# Shaping a minibinder against a bacterial creatinase-domain protein

The target was a bacterial protein containing a creatinase N-terminal domain, possibly represented here only in part.

Target sequence: MRRGLMAWDPQELPEAVLADRIARLRAAMQREKLDAFLIYTNLVRPSAVCWLTGFTPYWSEGALLVLGSGAPIFATALSKRVATWMRTTDPVGEISNAPRPGKVLGERLTADRTVRRVGVLELDALPSGLYDDVVGVAPSVELSDASASFAGIRRTIDDAERRLLARADAIAGAALDRIDAAHTDDAGTVAGLVEQHARLAGAEEAYIAVATDLDADRRLLRIVRPTPLGRRFAVRASVAYKGAWVRRMRTFARDEPGRSAVADAEAWFDELCHGIDPGKGLTAQLDAESEALAGATLQNWMVESCVGSYPLQVVAAHGIAAAQTTPLGDALVLTLSLTVGGVPWLGAAPHAVIRA

Starting 91-residue minibinder: MRVELDREEYQNGARLSTSEPGDDEILIVQRNARSGDLQVIIFDDGEVNILAVDLAELLERLREGEPVTVEFNGYTVEFRLEDDRLIVEVS

Modelled complex:
Amino acid sequence: MRRGLMAWDPQELPEAVLADRIARLRAAMQREKLDAFLIYTNLVRPSAVCWLTGFTPYWSEGALLVLGSGAPIFATALSKRVATWMRTTDPVGEISNAPRPGKVLGERLTADRTVRRVGVLELDALPSGLYDDVVGVAPSVELSDASASFAGIRRTIDDAERRLLARADAIAGAALDRIDAAHTDDAGTVAGLVEQHARLAGAEEAYIAVATDLDADRRLLRIVRPTPLGRRFAVRASVAYKGAWVRRMRTFARDEPGRSAVADAEAWFDELCHGIDPGKGLTAQLDAESEALAGATLQNWMVESCVGSYPLQVVAAHGIAAAQTTPLGDALVLTLSLTVGGVPWLGAAPHAVIRA
Amino acid sequence: MRVELDREEYQNGARLSTSEPGDDEILIVQRNARSGDLQVIIFDDGEVNILAVDLAELLERLREGEPVTVEFNGYTVEFRLEDDRLIVEVS
Repeated sequence: MRRGLMAWDPQELPEAVLADRIARLRAAMQREKLDAFLIYTNLVRPSAVCWLTGFTPYWSEGALLVLGSGAPIFATALSKRVATWMRTTDPVGEISNAPRPGKVLGERLTADRTVRRVGVLELDALPSGLYDDVVGVAPSVELSDASASFAGIRRTIDDAERRLLARADAIAGAALDRIDAAHTDDAGTVAGLVEQHARLAGAEEAYIAVATDLDADRRLLRIVRPTPLGRRFAVRASVAYKGAWVRRMRTFARDEPGRSAVADAEAWFDELCHGIDPGKGLTAQLDAESEALAGATLQNWMVESCVGSYPLQVVAAHGIAAAQTTPLGDALVLTLSLTVGGVPWLGAAPHAVIRA
Repeated sequence: MRVELDREEYQNGARLSTSEPGDDEILIVQRNARSGDLQVIIFDDGEVNILAVDLAELLERLREGEPVTVEFNGYTVEFRLEDDRLIVEVS
């Protein structure tokens, strides 16, 4: 895992913002008649706990319990020395260090005999050992999946989250601006350059993938050794700033029909990211917009959410209808694959709501 | 990427089992709370890929002595049972 040390900054993320997020969760709990809310987190599933507390557990696991009142409770099997470190890096509420975190949380649930209904973010993905410990200690509570309620409060982002996402996007864009396609012929050099610029600009995480020769293959790959770039290639930067994740991807061309086609596609894509309405049918919008670009053929598309349990999560994609029944939120990244006048093009950018 | 689980880990769900961290890759294997499915989580290049497998059916096939292979999102996920240890390997 390529994670830098994350530190809470009260100027970028005031305590009042975190308190408001907890209050919004409690309001959703009241609407759904839930007495408590339980959120599991680990090193690949950090985003929900990070949004509520500022804490990112980048080598550990734990669970957050939110009751109707009082401070949130974070339980972990890590030592008490971890709790000291957590307090220096973020404003996590109450921390409980115990060998069986699910048992401690079960005890907290039974401390108020009126606590009966507990919502769980992604209940099916809860580790069975944690689940069994909670219900074994607190047999009177009913755990139910509350993913839809959490998605509801996450659909509209607050101003602090918007600013962090816009900063992550600005970092990714500025890093990609360092690429000089005319004087770069190695994908490993390009990936290293983009990563270094992103990290120096403040990205805690940066993952660079390259499609090295778009005329032959549109697959994005992690480059681990010297690899030649073709006359047309694409570079994707996935960037985290203070737990806010975005992606940017750009296509580069070294030849004249390529450069002109890429410029046309980039201009069109920028307008698309501003004009698309996530509250309407994306397939129909994308089909209509691709017909407006002369000589374009839409090969594929994907939409990712920047909010949820995971850093980035696919919520809609070409040829997958199931994701079309729920309104999409504000924090989206669009990824498209086109052919423009015979020139392959890949692009990814945030929707206008979170752009720098 | 590779994770090994003992009998307690894969049958009872007592532990979250992870691969050792690579530069950009993490493999997590866990047993899911309600379904009891084995969940294989691949974090690679900023992307999370989740495969759920019926654990009882998997173990039945593995006890016949041959590895079980699943193609998933461009990964090859191989399951083996050796000396009552479940081995999960991703390439």

The target's site included a stretch of helix and loop from Leu123 to Tyr131, nonpolar residues such as Val44, Tyr207, Trp245 and Tyr310, and the basic Arg2, Arg222, Arg236 and Arg247.

Every structure and outcome described here was computed, and none was measured. Each variant was made from the running best and compared with it. Residues belong to the binder unless identified as the target's.

## Variant 1

Isoleucine in place of Pro21 and proline in place of Asp44 ranked far worse. No reliable complex was predicted. Pro21 had made no lasting contact, and Asp44 only grazed target Arg222. Proline lacks a backbone amide hydrogen, so it may have disrupted the binder's third strand.

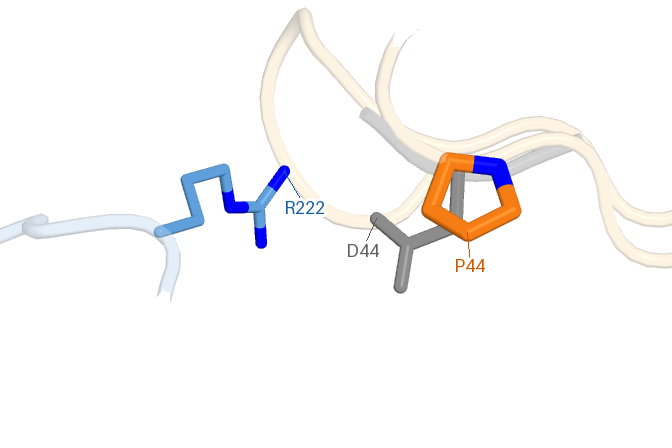
Proline (new, orange) in place of Asp44 (old, gray), with target Arg222 (blue). Here and below, any dashes link polar atoms that lie close in one sampled model; only those that persist from model to model count as bonds in the text.

## Variant 2

With arginine in place of Asn12 and glutamate in place of Gln30, the design ranked far worse. Arg12 made backbone hydrogen bonds with target Ser128 and Gly129 but brought its positive charge near target Arg100. Glu30 lost glutamine's packing on target Pro127 and its hydrogen bond to the target's Ala125 backbone, which a carboxylate cannot donate. Either change could have been costly.

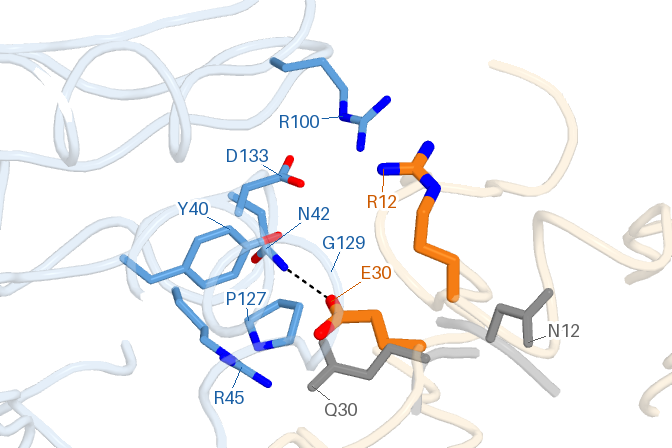
Glutamate in place of Gln30 and arginine in place of Asn12, with target Tyr40, Arg100, Pro127 and Gly129.

## Variant 3

Histidine in place of Gln39 and tryptophan in place of Phe43 ranked better, giving a new running best. Trp43 kept phenylalanine's contacts with target Val44 and Tyr207 and also reached target Trp245 and Pro311. His39 gave up a faint contact with target Ala125, so the larger ring filling a nonpolar patch was the likelier source of the gain.

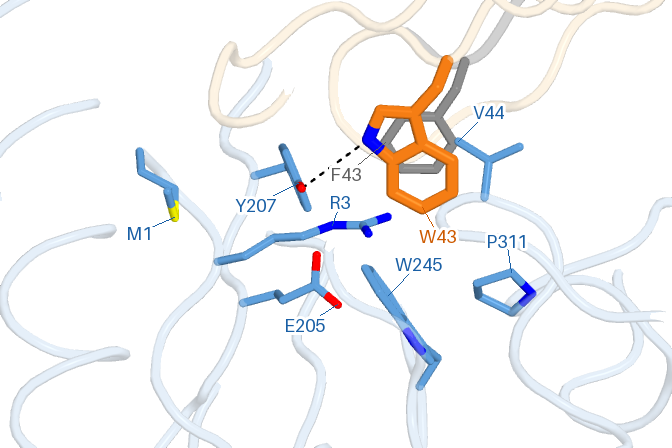
Tryptophan in place of Phe43, among target Val44, Tyr207, Trp245 and Pro311.

## Variant 4

This variant carried asparagine in place of Ile26, tyrosine in place of Asp45, alanine in place of Gly46 and valine in place of Ile50. It ranked far worse, with no dependable pose. Ile26 had rested on target Leu43 and Val44, Ile50 on target Tyr310, and Asp45 had paired with target Arg2. Lost nonpolar packing or a crowded loop at positions 45 and 46 might have been responsible.

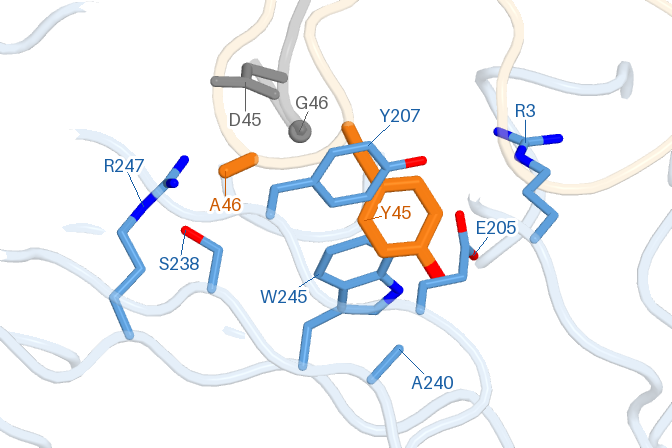
Tyrosine in place of Asp45 and alanine in place of Gly46, overlaid on the earlier pose near target Tyr207, Trp245 and Arg247.

## Variant 5

Proline in place of Ile28, valine in place of both Gln30 and Ala33, and asparagine in place of Ile41 ranked far worse. The binder could not be placed with confidence. Ile28 had lain against target Val44, and Ala33 against target Leu126 and Tyr131. Proline may have broken the second strand, and branched valine may have fitted poorly at position 33.

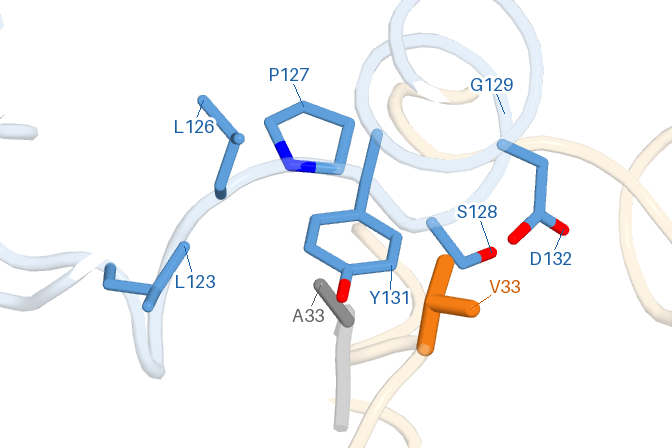
Valine in place of Ala33, overlaid on the earlier pose beside target Leu126 and Tyr131.

## Variant 6

Leucine in place of Gln30, with glutamate in place of Asp45, also ranked far worse. Leucine could not form the hydrogen bond to target Ala125 and only brushed target Pro127. Glu45 still lay against target Tyr207 and Arg222 but lost the salt bridge to target Arg2, although its charge was unchanged.

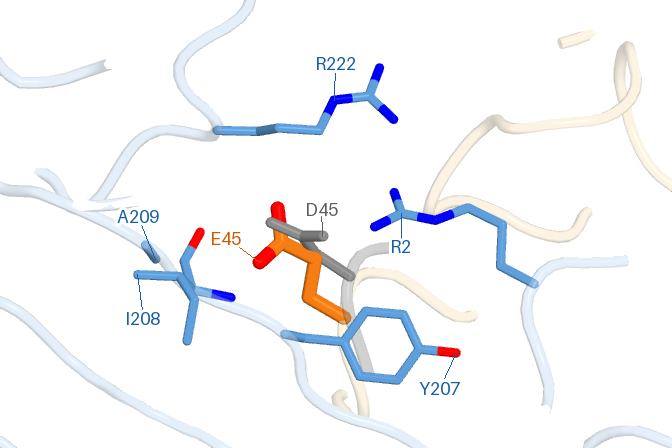
Glutamate in place of Asp45, with target Arg2, Tyr207 and Arg222.

## Variant 7

Next came glutamine in place of Asp24, glutamate in place of Ile28, arginine in place of Asn32 and tyrosine in place of Val48. The result ranked far worse and lacked a credible pose. The mutations removed the charge paired with target Arg2, put a carboxylate where isoleucine had met target Val44, and enlarged the residues facing target Asp124 and Tyr310. Their effects could not be separated.

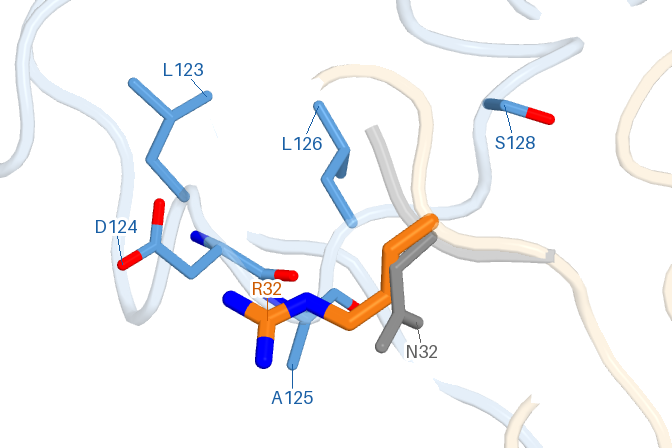
Arginine in place of Asn32, overlaid on the earlier pose near target Asp124 and Ser128.

## Variant 8

Asparagine in place of Gly13 and phenylalanine in place of Arg34 ranked far worse. No convincing complex emerged. Gly13 had shared a backbone hydrogen bond with target Gly129, and Arg34 had leaned on target Leu123. The loop may have needed glycine's flexibility, or the rigid ring may have lacked room.

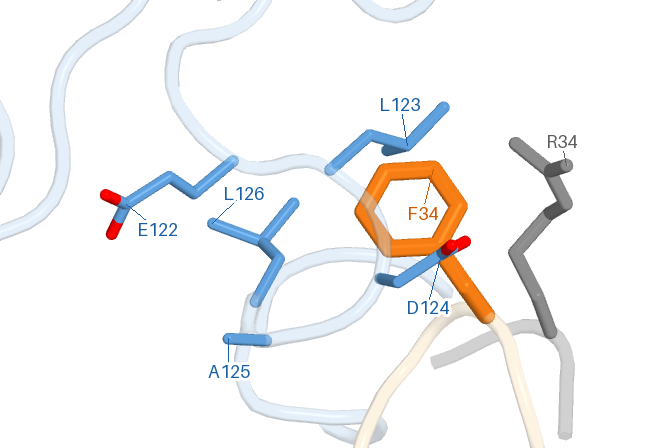
Phenylalanine in place of Arg34, overlaid on the earlier pose near target Leu123 and Asp124.

## Variant 9

Leucine in place of Ile26, Ala33 and Asp45, together with alanine in place of Glu47, ranked far worse. The pose was again unresolved. The acids that had paired with target Arg2 and Arg236 were gone, and leucine may have been too bulky for alanine's spot against target Leu126 and Tyr131.

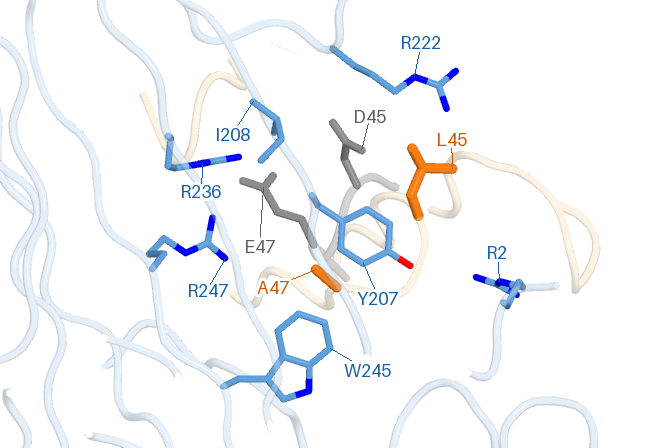
Leucine in place of Asp45 and alanine in place of Glu47, with target Arg2, Tyr207 and Arg236.

## Variant 10

With isoleucine in place of Leu16, glutamine in place of Arg31, alanine in place of Arg34 and serine in place of Asp45, the design ranked about the same and was not carried forward. Ile16 lost contact with target Ser60 and Glu61, and Ser45 lost the salt bridge to target Arg2. In possible compensation, Gln31 added a side-chain hydrogen bond to target Ser128, while Ala34 touched target Asp124 as well as Leu123. The Asp45 salt bridge thus appeared dispensable in this combination.

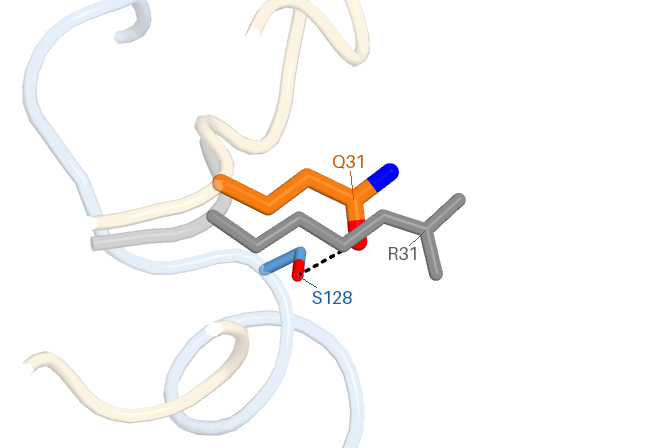
Glutamine in place of Arg31, beside target Ser128.

## Variant 11

Glycine in place of Ala33 and lysine in place of Glu47 ranked far worse. Gly33 retained the backbone hydrogen bond with target Leu126 but had no methyl group to set against that residue and target Tyr131. Lys47 turned a salt bridge with target Arg236 into a meeting of like charges. Both changes plausibly contributed.

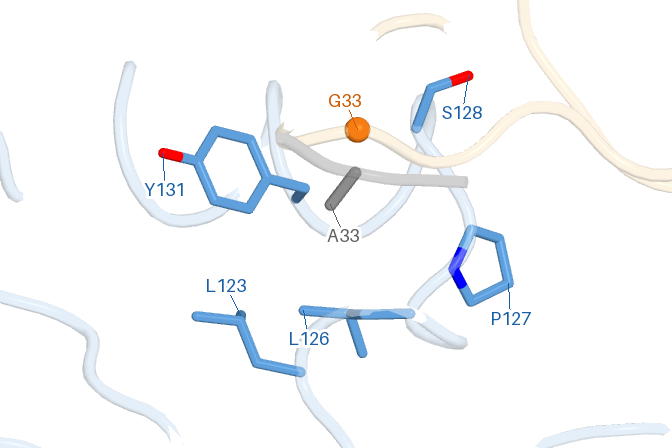
Glycine in place of Ala33, with target Leu126 and Tyr131.

## Variant 12

The combination of valine in place of Leu16, aspartate in place of Glu25, threonine in place of Leu27 and alanine in place of Trp43 ranked far worse. Asp25 preserved the salt bridge to target Arg222, Val16 shifted its contact to target Leu43, and position 27 stayed clear of the target. Ala43 merely grazed target Val44, vacating the patch that tryptophan had covered, which was probably the largest loss.

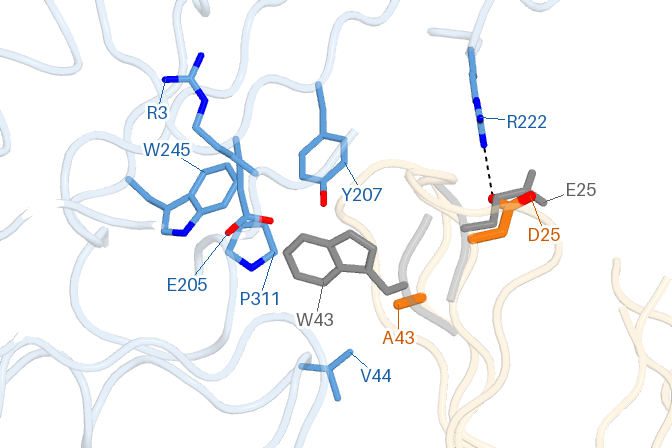
Alanine in place of Trp43 and aspartate in place of Glu25, with target Val44, Tyr207, Arg222 and Trp245.

## Variant 13

Glutamine in place of Arg15, aspartate in place of Glu20, glutamate in place of Gly22 and serine in place of Asn32 ranked better, and all were carried forward in the new running best. Asn32 had simply rested against target Asp124, whereas Ser32 hydrogen-bonded to both its side chain and its backbone. The other mutated positions made little or no contact, so the short hydroxyl side chain was a plausible, though unisolated, cause. Meanwhile, Gln30 left target Ala125 and Pro127 and bonded to target Tyr40.

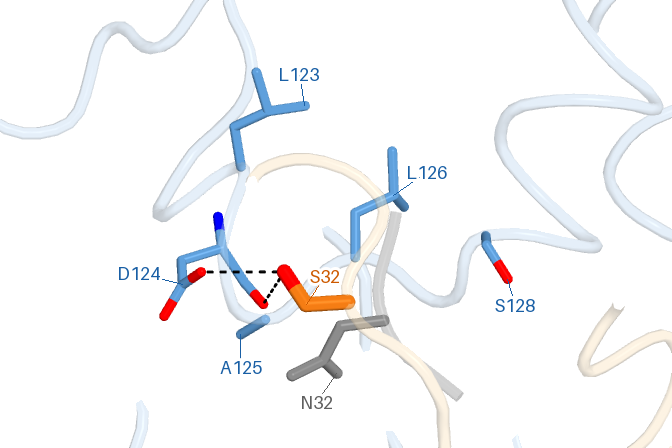
Serine in place of Asn32, with target Asp124 and its neighbors.

## Variant 14

Methionine in place of Gln15 and glutamate in place of Ile50 ranked worse. Position 15 remained at the fringe, near target Glu61. Glu50 traded packing on target Tyr310 for a hydrogen bond to it and a salt bridge with target Arg45, while Ser32 lost its bond to the side chain of target Asp124. The new polar contacts may not have repaid the cost of stripping water from a carboxylate.

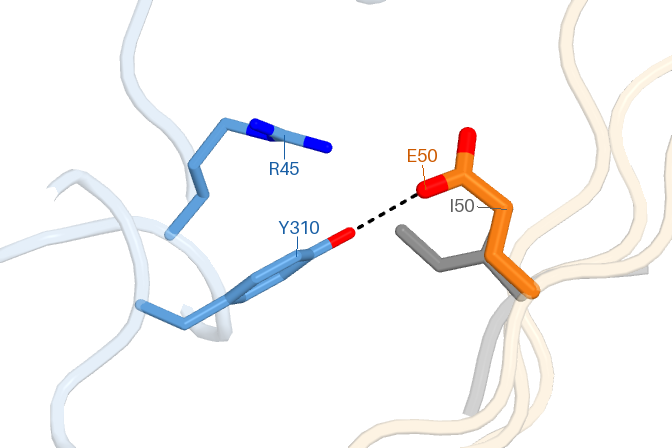
Glutamate in place of Ile50, with target Arg45 and Tyr310.

## Variant 15

Isoleucine in place of Gln30 and glycine in place of Val48 ranked far worse. The hydrogen bond to target Tyr40 and the packing on target Tyr310 both disappeared. The binder shifted, and Leu16 came away from target Ser60 and Glu61, suggesting that one or both mutated positions had helped to orient it.

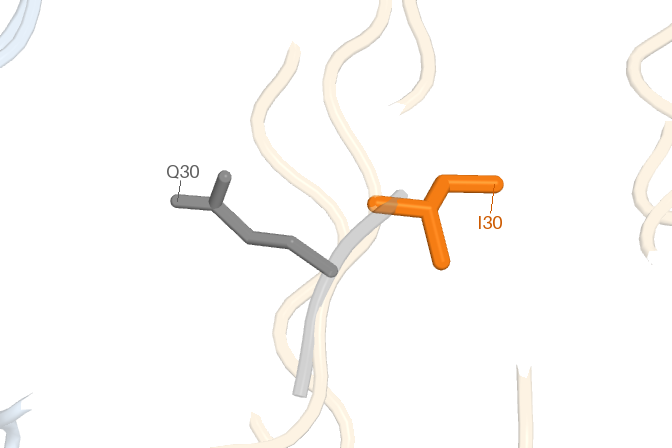
Isoleucine in place of Gln30, with the old binder overlaid on the new pose and no target residue near enough to draw.

## Variant 16

With asparagine in place of Asp23 and serine in place of Asp44, the design ranked worse. Asn23 exchanged a backbone hydrogen bond with target Met1 for one to target Arg222, and Ser44 lost the salt bridge Asp44 had by then formed with that arginine. Removing negative charge beside a basic surface probably weakened the predicted binding.

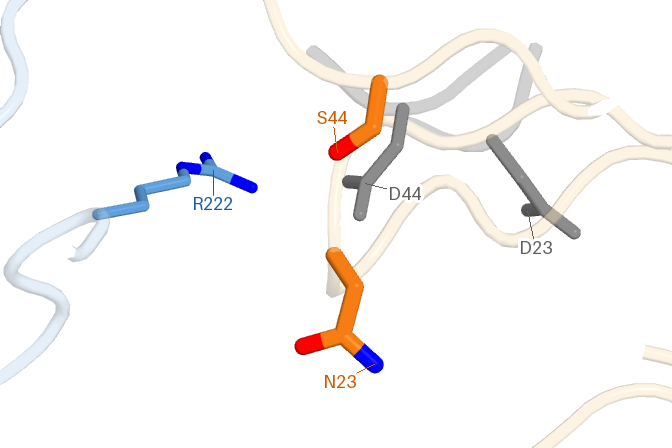
Asparagine in place of Asp23 and serine in place of Asp44, near target Arg222, with the old binder overlaid on the new pose.

## The final design

Variant 13, which included the mutations of variant 3, was the best overall. It ranked far better than the starting design, and its interface was predicted with confidence.

Final sequence: MRVELDREEYQNGAQLSTSDPEDDEILIVQRSARSGDLHVIIWDDGEVNILAVDLAELLERLREGEPVTVEFNGYTVEFRLEDDRLIVEVS

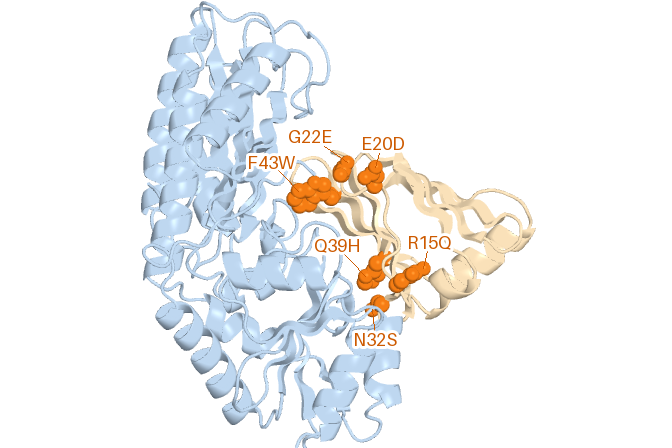
The final complex, with the target pale blue, the binder pale orange and side chains that differ from the start as orange spheres.

## What this target wants from a binder

Because mutations came in groups, each preference is an inference. The predictions favored a large aromatic side chain at position 43, covering target Val44, Tyr207, Trp245 and Pro311. They favored aliphatic support from Ile26 and Ile28 on target Val44, and from Val48 and Ile50 on target Tyr310.

Along the target's Leu123 to Tyr131 stretch, backbone hydrogen bonds from positions 12, 31 and 33 held the modelled interface, with a small hydrogen-bond donor preferred at 32 and alanine at 33. Nearby, every variant that replaced Gln30 ranked far worse. Acids at 24, 25, 44 and 47 suited target Arg2, Arg222 and Arg236, while position 45 accepted serine in one combination.

The predictions disfavored proline in the binder's strands, like charges near target arginines, polar or much smaller replacements for the nonpolar contacts, and either adding or removing bulk at position 33.